User: My target is a putative auto-transporter adhesin head GIN domain-containing protein from Sphingomonadaceae, and my binder is a nanobody.

Target: MRTLIVAIPFLFVTACSPSEAGSKPSGVSGARSFAVSGFDSVSLTGPDNVIVRVGGPPSVTATGDTGILARLTVEVVGNQLRIGRDKSSGLSWGGSKGAATVTVALPAIKAASVAGSGDMDIDAVTGASFDGSIAGSGGLNIRQIKADVLSLDVAGSGDAKLAGTAGRAQYSIAGSGGIDAGTLTAGDADISVAGSGGVTAGATGHASVSIVGSGDVEIIGGAKCSVSKIGSGDVTCTR

Starting nanobody: DVQLQASGGGSVQAGGSLRLSCVASQNISDFFMLGWYRQVPGSQRERVALIMGGFIKYAGSVEGRFTISRDNAKNSIYLQMNNLKPEDSAVYYCRALEDGDYWGQGTQVTVSS

In silico complex, binder last:
Amino acid sequence: MRTLIVAIPFLFVTACSPSEAGSKPSGVSGARSFAVSGFDSVSLTGPDNVIVRVGGPPSVTATGDTGILARLTVEVVGNQLRIGRDKSSGLSWGGSKGAATVTVALPAIKAASVAGSGDMDIDAVTGASFDGSIAGSGGLNIRQIKADVLSLDVAGSGDAKLAGTAGRAQYSIAGSGGIDAGTLTAGDADISVAGSGGVTAGATGHASVSIVGSGDVEIIGGAKCSVSKIGSGDVTCTR
Amino acid sequence: DVQLQASGGGSVQAGGSLRLSCVASQNISDFFMLGWYRQVPGSQRERVALIMGGFIKYAGSVEGRFTISRDNAKNSIYLQMNNLKPEDSAVYYCRALEDGDYWGQGTQVTVSS
Repeated sequence: MRTLIVAIPFLFVTACSPSEAGSKPSGVSGARSFAVSGFDSVSLTGPDNVIVRVGGPPSVTATGDTGILARLTVEVVGNQLRIGRDKSSGLSWGGSKGAATVTVALPAIKAASVAGSGDMDIDAVTGASFDGSIAGSGGLNIRQIKADVLSLDVAGSGDAKLAGTAGRAQYSIAGSGGIDAGTLTAGDADISVAGSGGVTAGATGHASVSIVGSGDVEIIGGAKCSVSKIGSGDVTCTR
Repeated sequence: DVQLQASGGGSVQAGGSLRLSCVASQNISDFFMLGWYRQVPGSQRERVALIMGGFIKYAGSVEGRFTISRDNAKNSIYLQMNNLKPEDSAVYYCRALEDGDYWGQGTQVTVSS
């Protein structure tokens, strides 16, 4: 069965003032393909979901409700693939309904960010460094990392899950979000929490932990821990 | 889209000071995360300094020597770099994260021994 790429009319974005709250699903499923290349990082803004497959030639496709697909924006700026929605309405967080799924392929990835409430899943990261960031309430899941330097920062209430190995890992939280890196083994770890968020991290060498607030940090894997804390948060270092 | 324009790089002798500036094209007061990163020639990019809400974090190699700050009225982020060392030579990039992930174009810092 040949699926034609639905030529979604540029329904736009009549800049003329769409007054409707958020995007409304059409009830009809479709797909879009985007002819983009030349990116080594992926940025998701808004409520949609992204699946990243690393190791192949560049490809970007989206599936979901055709009304939502019509509002997707996909572009490359510098070396960064930016996935979002038309912001002209300015109203909706995307609610509990109506998310598209964007599938991204690229040869290698150096950075990813999630801003808003959507989720990103990355199958693998291999390279010298990787920078991950979450702003808002969305999620970032990275199934396998092999890096010399890993950095993951969370601002807000979002969550990250990380697995694999790193020479050095740097984790920071500002807010109530969490980082579950208990299945990621680092040589050394540097962890900072401001607020009520939590970190579980693996480390074998040295772990430096700073907490301001009520957040908790668990270090597993036998690292020697240096702890500086202000407030009622707990740090536990175990094997 | 937010554009970030970094400036203030240059050449300086070891022990000297520089102040980097990054001007945003829009209001930065609501950004979740503002920061400076650097890439040493032939190496990977590393995080130098972050502001996340009221929290500021420095890389260990620059703590006590560098100060990140912001001026919301000027939509600007700064990095004051004191007691510079040859190993601080890099391209420095500013970053802002809110409803998107925005990077400046970089400014070169060269510290001669």

What is the site like?

Model: It lies across beta strands rich in alanine and serine, with the acidic Asp153 and Asp190 among them. Numbering is sequential along each chain rather than by an antibody scheme. All structures and binding changes here come from a prediction model and its scoring, not from experiments.

User: What happens with R95L/D99Y?

Model: In CDR3, Arg95 hydrogen-bonds to target Ser133, while Asp99 grazes target Thr45, Lys87 and Ala115. The variant scores far below the start and cannot be placed reliably. Losing arginine's polar contact may be responsible, though the edits are not separated.

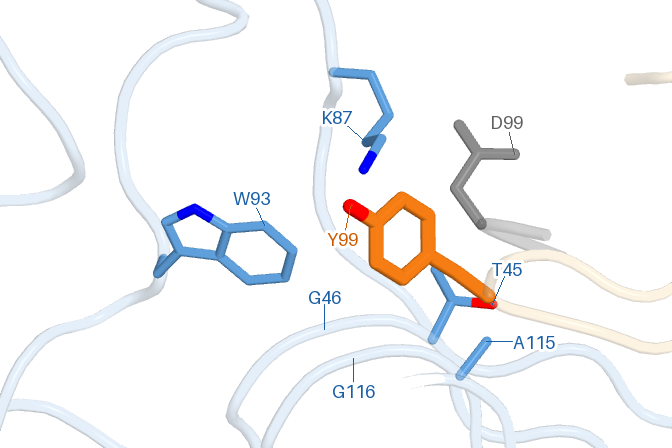
D99Y overlaid on the earlier pose near target Thr45, Lys87 and Ala115, with the old side chain gray, the new orange and the target blue. Dashes in these pictures mark polar contacts in a single prediction; the discussion ignores those that don't recur across predictions.

User: And L97V?

Model: Leu97 in CDR3 rests against target Ala135. With valine, the modelled interaction gets weaker. No dependable pose emerges, perhaps because the shorter side chain cannot reach the surface as well.

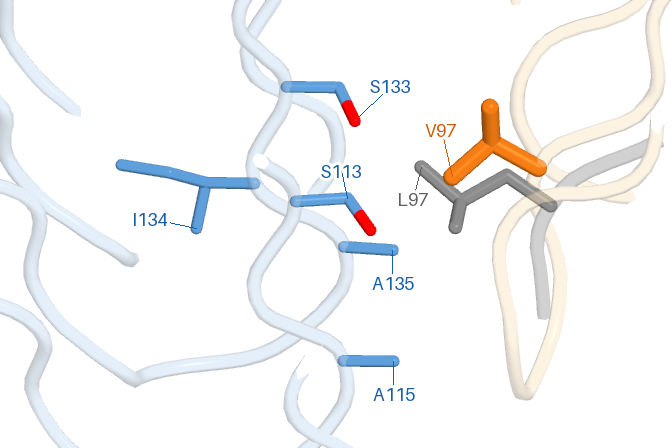
L97V beside target Ser133, Ile134 and Ala135.

User: What about L97A/Y102D?

Model: The binder's Leu97 contacts target Ala135, whereas its Tyr102 has no consistent partner. This is a large predicted loss, with no trustworthy placement. Alanine probably gives up leucine's packing, although the added charge could also contribute.

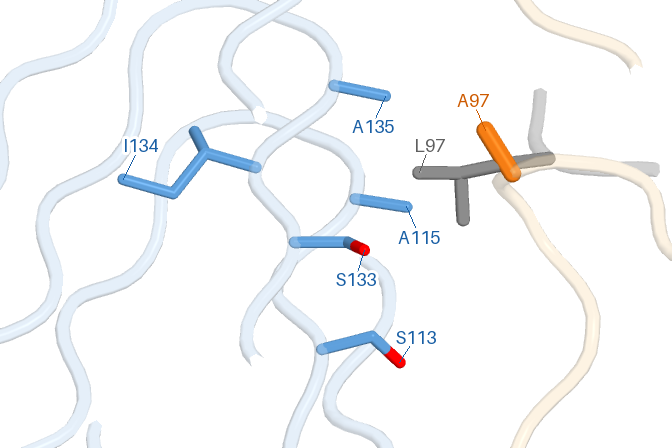
L97A superimposed on the earlier pose near target Ser133 and Ala135.

User: How does L50F/F55N/K57H fare?

Model: All sit in CDR2. Leu50 lies against target Asp153, and Phe55 against target Ser192 and Ala194. Lys57 forms a salt bridge with target Asp190 and a hydrogen bond with Ser192. The variant is far inferior by the score, so the start remains the best design so far. Its position is unresolved; giving up a charge pair and nonpolar packing together is a plausible cause.

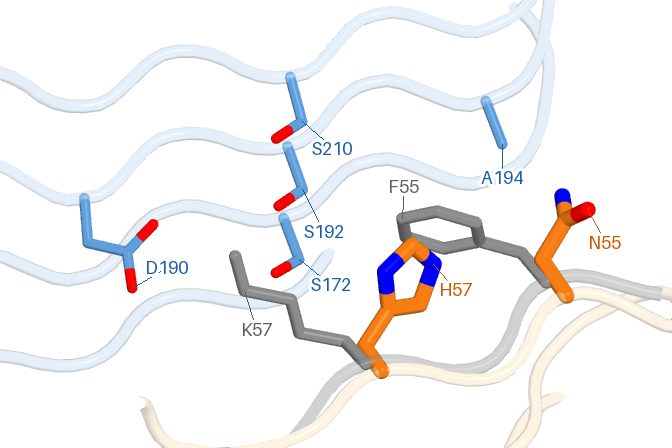
K57H and F55N overlaid on the earlier pose near target Asp190, Ser192 and Ala194.

User: What does F55Y do?

Model: It adds a hydroxyl to the ring lying on target Ser192 and Ala194. The result is expected to be a stronger binder and is carried forward. Tyr55 only brushes target Ser210, so the contacts do not explain the gain.

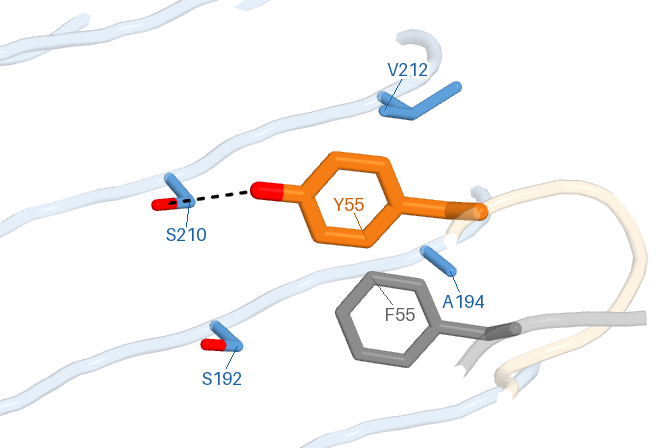
F55Y with target Ser192, Ala194 and Ser210.

User: And Y55I/D101E?

Model: In the current binder, Tyr55 and Asp101 only skim target Ser210 and Ser113, respectively. The modelled interaction gets stronger, and both edits stay.

Ile55 spreads over target Ser192, Val193, Ala194, Ser210, Ile211 and Val212, and Glu101 hydrogen-bonds to target Ser133. Elsewhere in the binder, Met52 gains packing with target Ile173, while Phe32 leaves target Ala155 and Lys57 loses its hydrogen bond to target Ser192. Isoleucine may fit these strands more snugly than a ring, and glutamate reaches farther than aspartate, but neither can be credited alone.

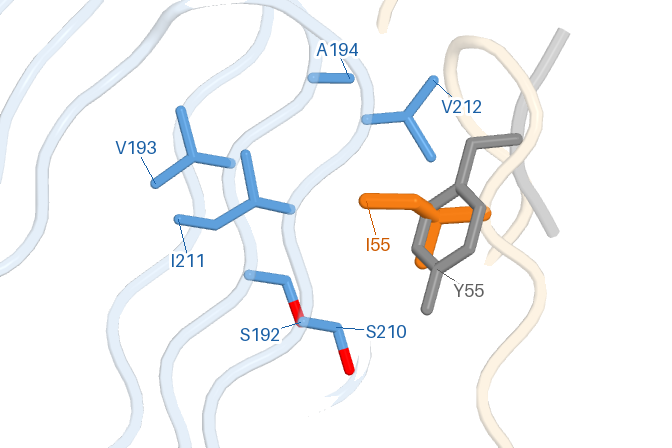
Y55I with target Ser192, Ala194, Ser210 and Val212.

User: What comes of F32W/G53Y/G100D?

Model: Phe32 in CDR1 now lacks a steady contact. Gly53 in CDR2 lightly touches target Ala194 and Val212, as Gly100 in CDR3 does target Ala115 and Ala135. This round scores above the best design so far and replaces it.

Tyr53 settles against target Ala194 and Val212, and Asp100 against target Ala115. Trp32 finds no regular partner, and binder Met33 loses its packing with target Ala174. Filling space beside the former glycines may account for the joint gain.

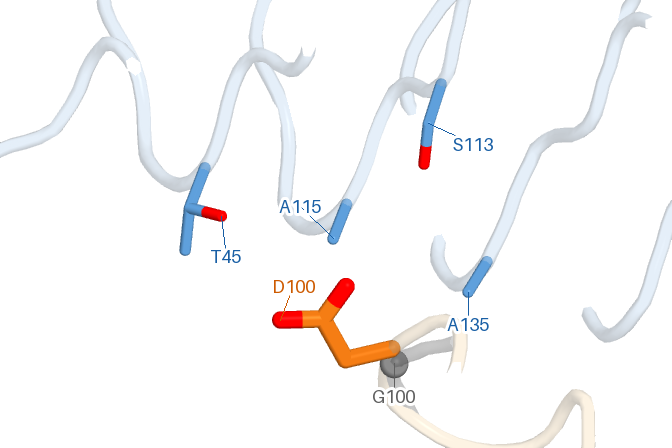
G100D near target Ser113, Ala115 and Ala135.

User: How about M33Q/Y53H/D99E/D100S?

Model: Met33 in CDR1 covers target Asp153, Ser172 and Ile173. The binder's Tyr53 and Asp100 pack as just described, and its Asp99 grazes target Ala115 and Ala135. The variant is expected to be a much weaker binder. It has no reliable pose, possibly because the more polar glutamine and histidine are poor substitutes for nonpolar packing.

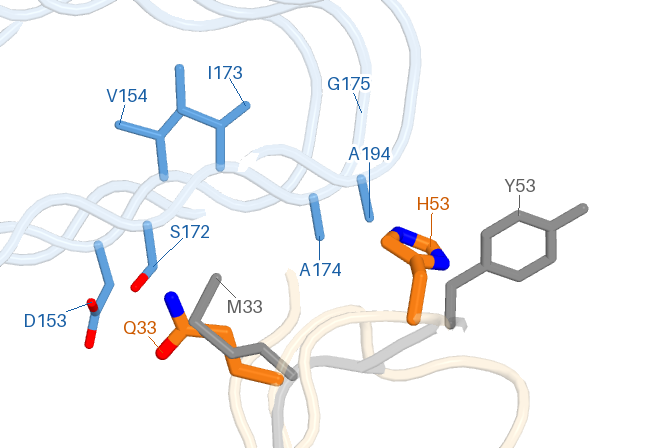
M33Q and Y53H laid over the earlier pose near target Asp153, Ile173 and Ala194.

User: What about L97I?

Model: Binder Leu97 now sits against target Ser133, Ala135, Asp153 and Ala155. Isoleucine brings a large predicted loss.

Ile97 retains only the packing with the alanines. The binder's Trp32 gains target Ala155 and its Arg47 pairs with target Asp153, but its Met52 leaves target Ala194 and its Lys57 loses a hydrogen bond to target Ser208. Since leucine and isoleucine are isomers, shape probably matters: branching next to the backbone, as valine also does, seems to fit poorly here.

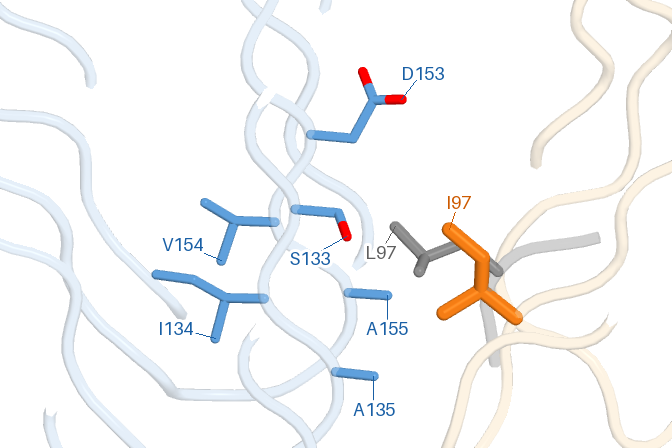
L97I among target Ser133, Ala135, Asp153 and Ala155.

User: And R95H/D99W?

Model: Binder Arg95 now forms a salt bridge with target Asp153, while Asp99 skims target Ala115 and Ala135. The pair scores far below the best design so far, leaving the placement uncertain. Histidine, shorter and mostly neutral, probably cannot keep the bridge, and tryptophan may crowd the loop.

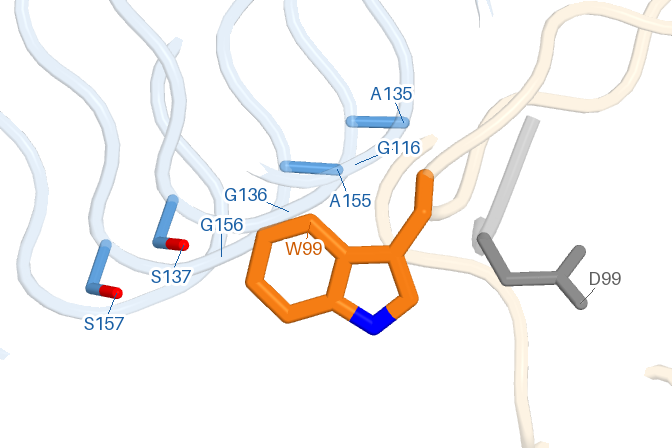
D99W overlaid on the earlier pose near target Ala135, Gly136 and Ala155.

User: What does G54S/I55V do?

Model: In CDR2, Gly54 brushes target Val212, and Ile55 spans the target strands around Val193 and Ile211. The modelled interaction gets much weaker, and no convincing arrangement is found. Valine may be too short to span those strands, or serine may restrict a turn that needs glycine's flexibility.

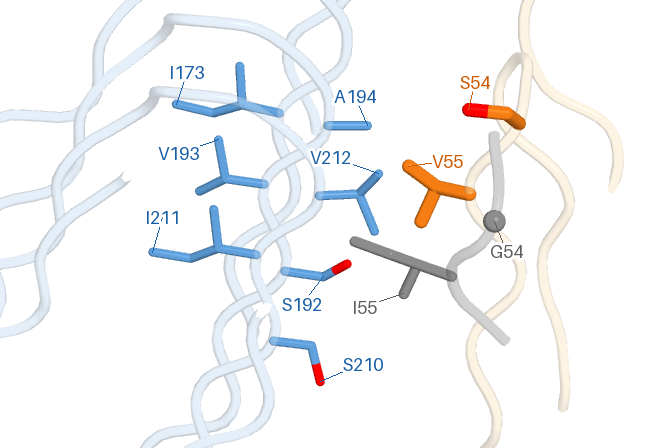
I55V and G54S near target Ser192, Ala194 and Val212.

User: How does Y53F/E98W/D99N turn out?

Model: Binder Tyr53 leans on target Ala194 and Val212. In CDR3, Glu98 grazes target Ala135, Gly136 and Ala155, and Asp99 grazes target Ala115 and Ala135. By the score, the variant is greatly inferior.

Phe53 keeps only target Ala194, while Trp98 and Asn99 make glancing contacts. Binder Trp32 gains target Ala155, Gly156 and Ala174, but binder Lys57 loses its hydrogen bond to target Ser208. These mixed changes do not readily explain so large a drop.

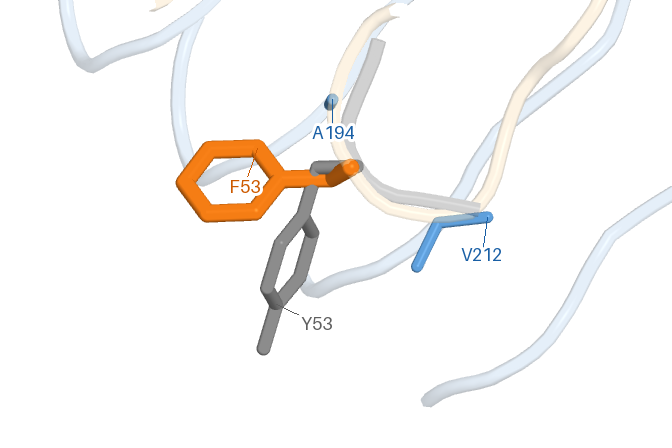
Y53F beside target Ala194 and Val212.

User: What about Y53M/I55Y/R95S/E98I?

Model: The binder's Tyr53 and Ile55 cover the patch around target Ala194 and Val212, its Arg95 pairs with target Asp153, and its Glu98 lies loosely near target Gly136. The predicted loss is large, so none of these edits is kept. With no credible pose, the cause is uncertain, but disturbing CDR2 packing while removing a salt bridge is a reasonable guess.

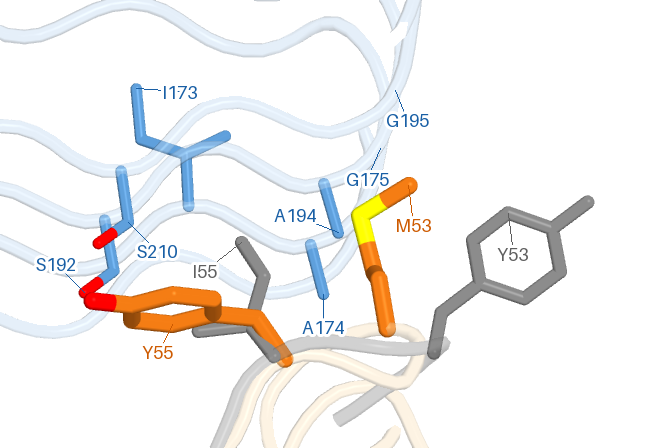
I55Y and Y53M superimposed on the earlier pose near target Ser192, Ala194 and Ser210.

User: And W32F/M33I/E98G/D100G?

Model: In CDR1, Trp32 has no stable partner, and Met33 contacts target Asp153, Ser172 and Ile173. In CDR3, Glu98 skims target Ala135, Gly136 and Ala155, and Asp100 rests on target Ala115. This variant is superior by the score and becomes the best design so far.

Phe32 packs against target Ala155 and Ala174, and Ile33 against target Asp153 and Ala174; the glycines touch only lightly. Binder Arg47 gains a salt bridge with target Asp190, and binder Met52 reaches target Val193. Less bulk and less negative charge may help the loops settle on this surface, though no edit is isolated.

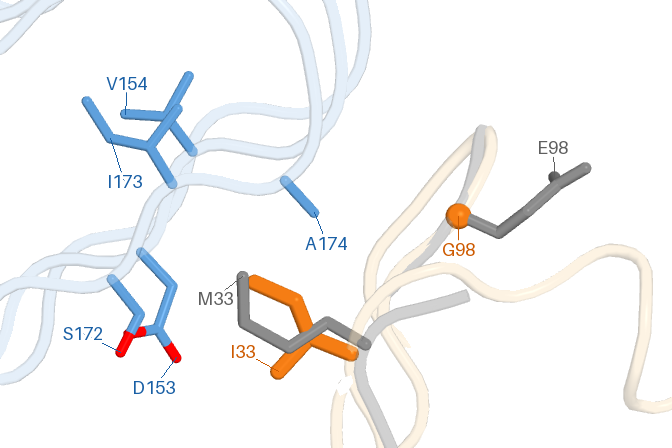
M33I and E98G with target Asp153, Ser172 and Ala174.

User: Which design is best overall?

Model: The one from that round, which scores far above the start and has a confidently predicted interface. It carries M33I/G53Y/F55I/E98G/D101E, with positions 32 and 100 back at their starting residues.

Final nanobody: DVQLQASGGGSVQAGGSLRLSCVASQNISDFFILGWYRQVPGSQRERVALIMYGIIKYAGSVEGRFTISRDNAKNSIYLQMNNLKPEDSAVYYCRALGDGEYWGQGTQVTVSS

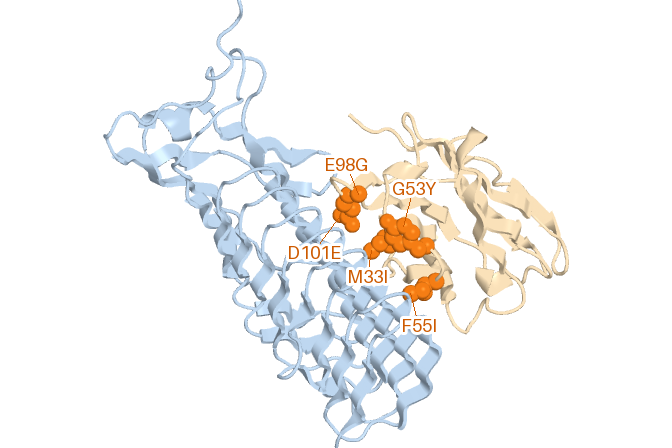
The whole final complex, with the target pale blue, the binder pale orange and side chains that differ from the start as orange spheres.

User: What does this target want from a binder?

Model: The predictions favor closely fitted nonpolar side chains over its small surface residues. The clearest case is binder Leu97, where valine and isoleucine each score below leucine. The binder's Phe32 and Ile33 pack around target Ala174, while its Met52, Tyr53 and Ile55 cover the strands around target Ala194 and Val212.

They also favor complementary polar partners: binder Arg95 for target Asp153, framework Arg47 and CDR2 Lys57 for target Asp190, and binder Glu101 for target Ser133. Glycine suffices at binder positions 98 and 100.

They argue against shortening or reshaping Leu97. Less certainly, because the edits come in groups, they discourage removing the binder's positive charges at 57 and 95, making 33 or 55 small and polar, replacing Gly54 or Tyr53, and adding bulky rings at 98 or 99.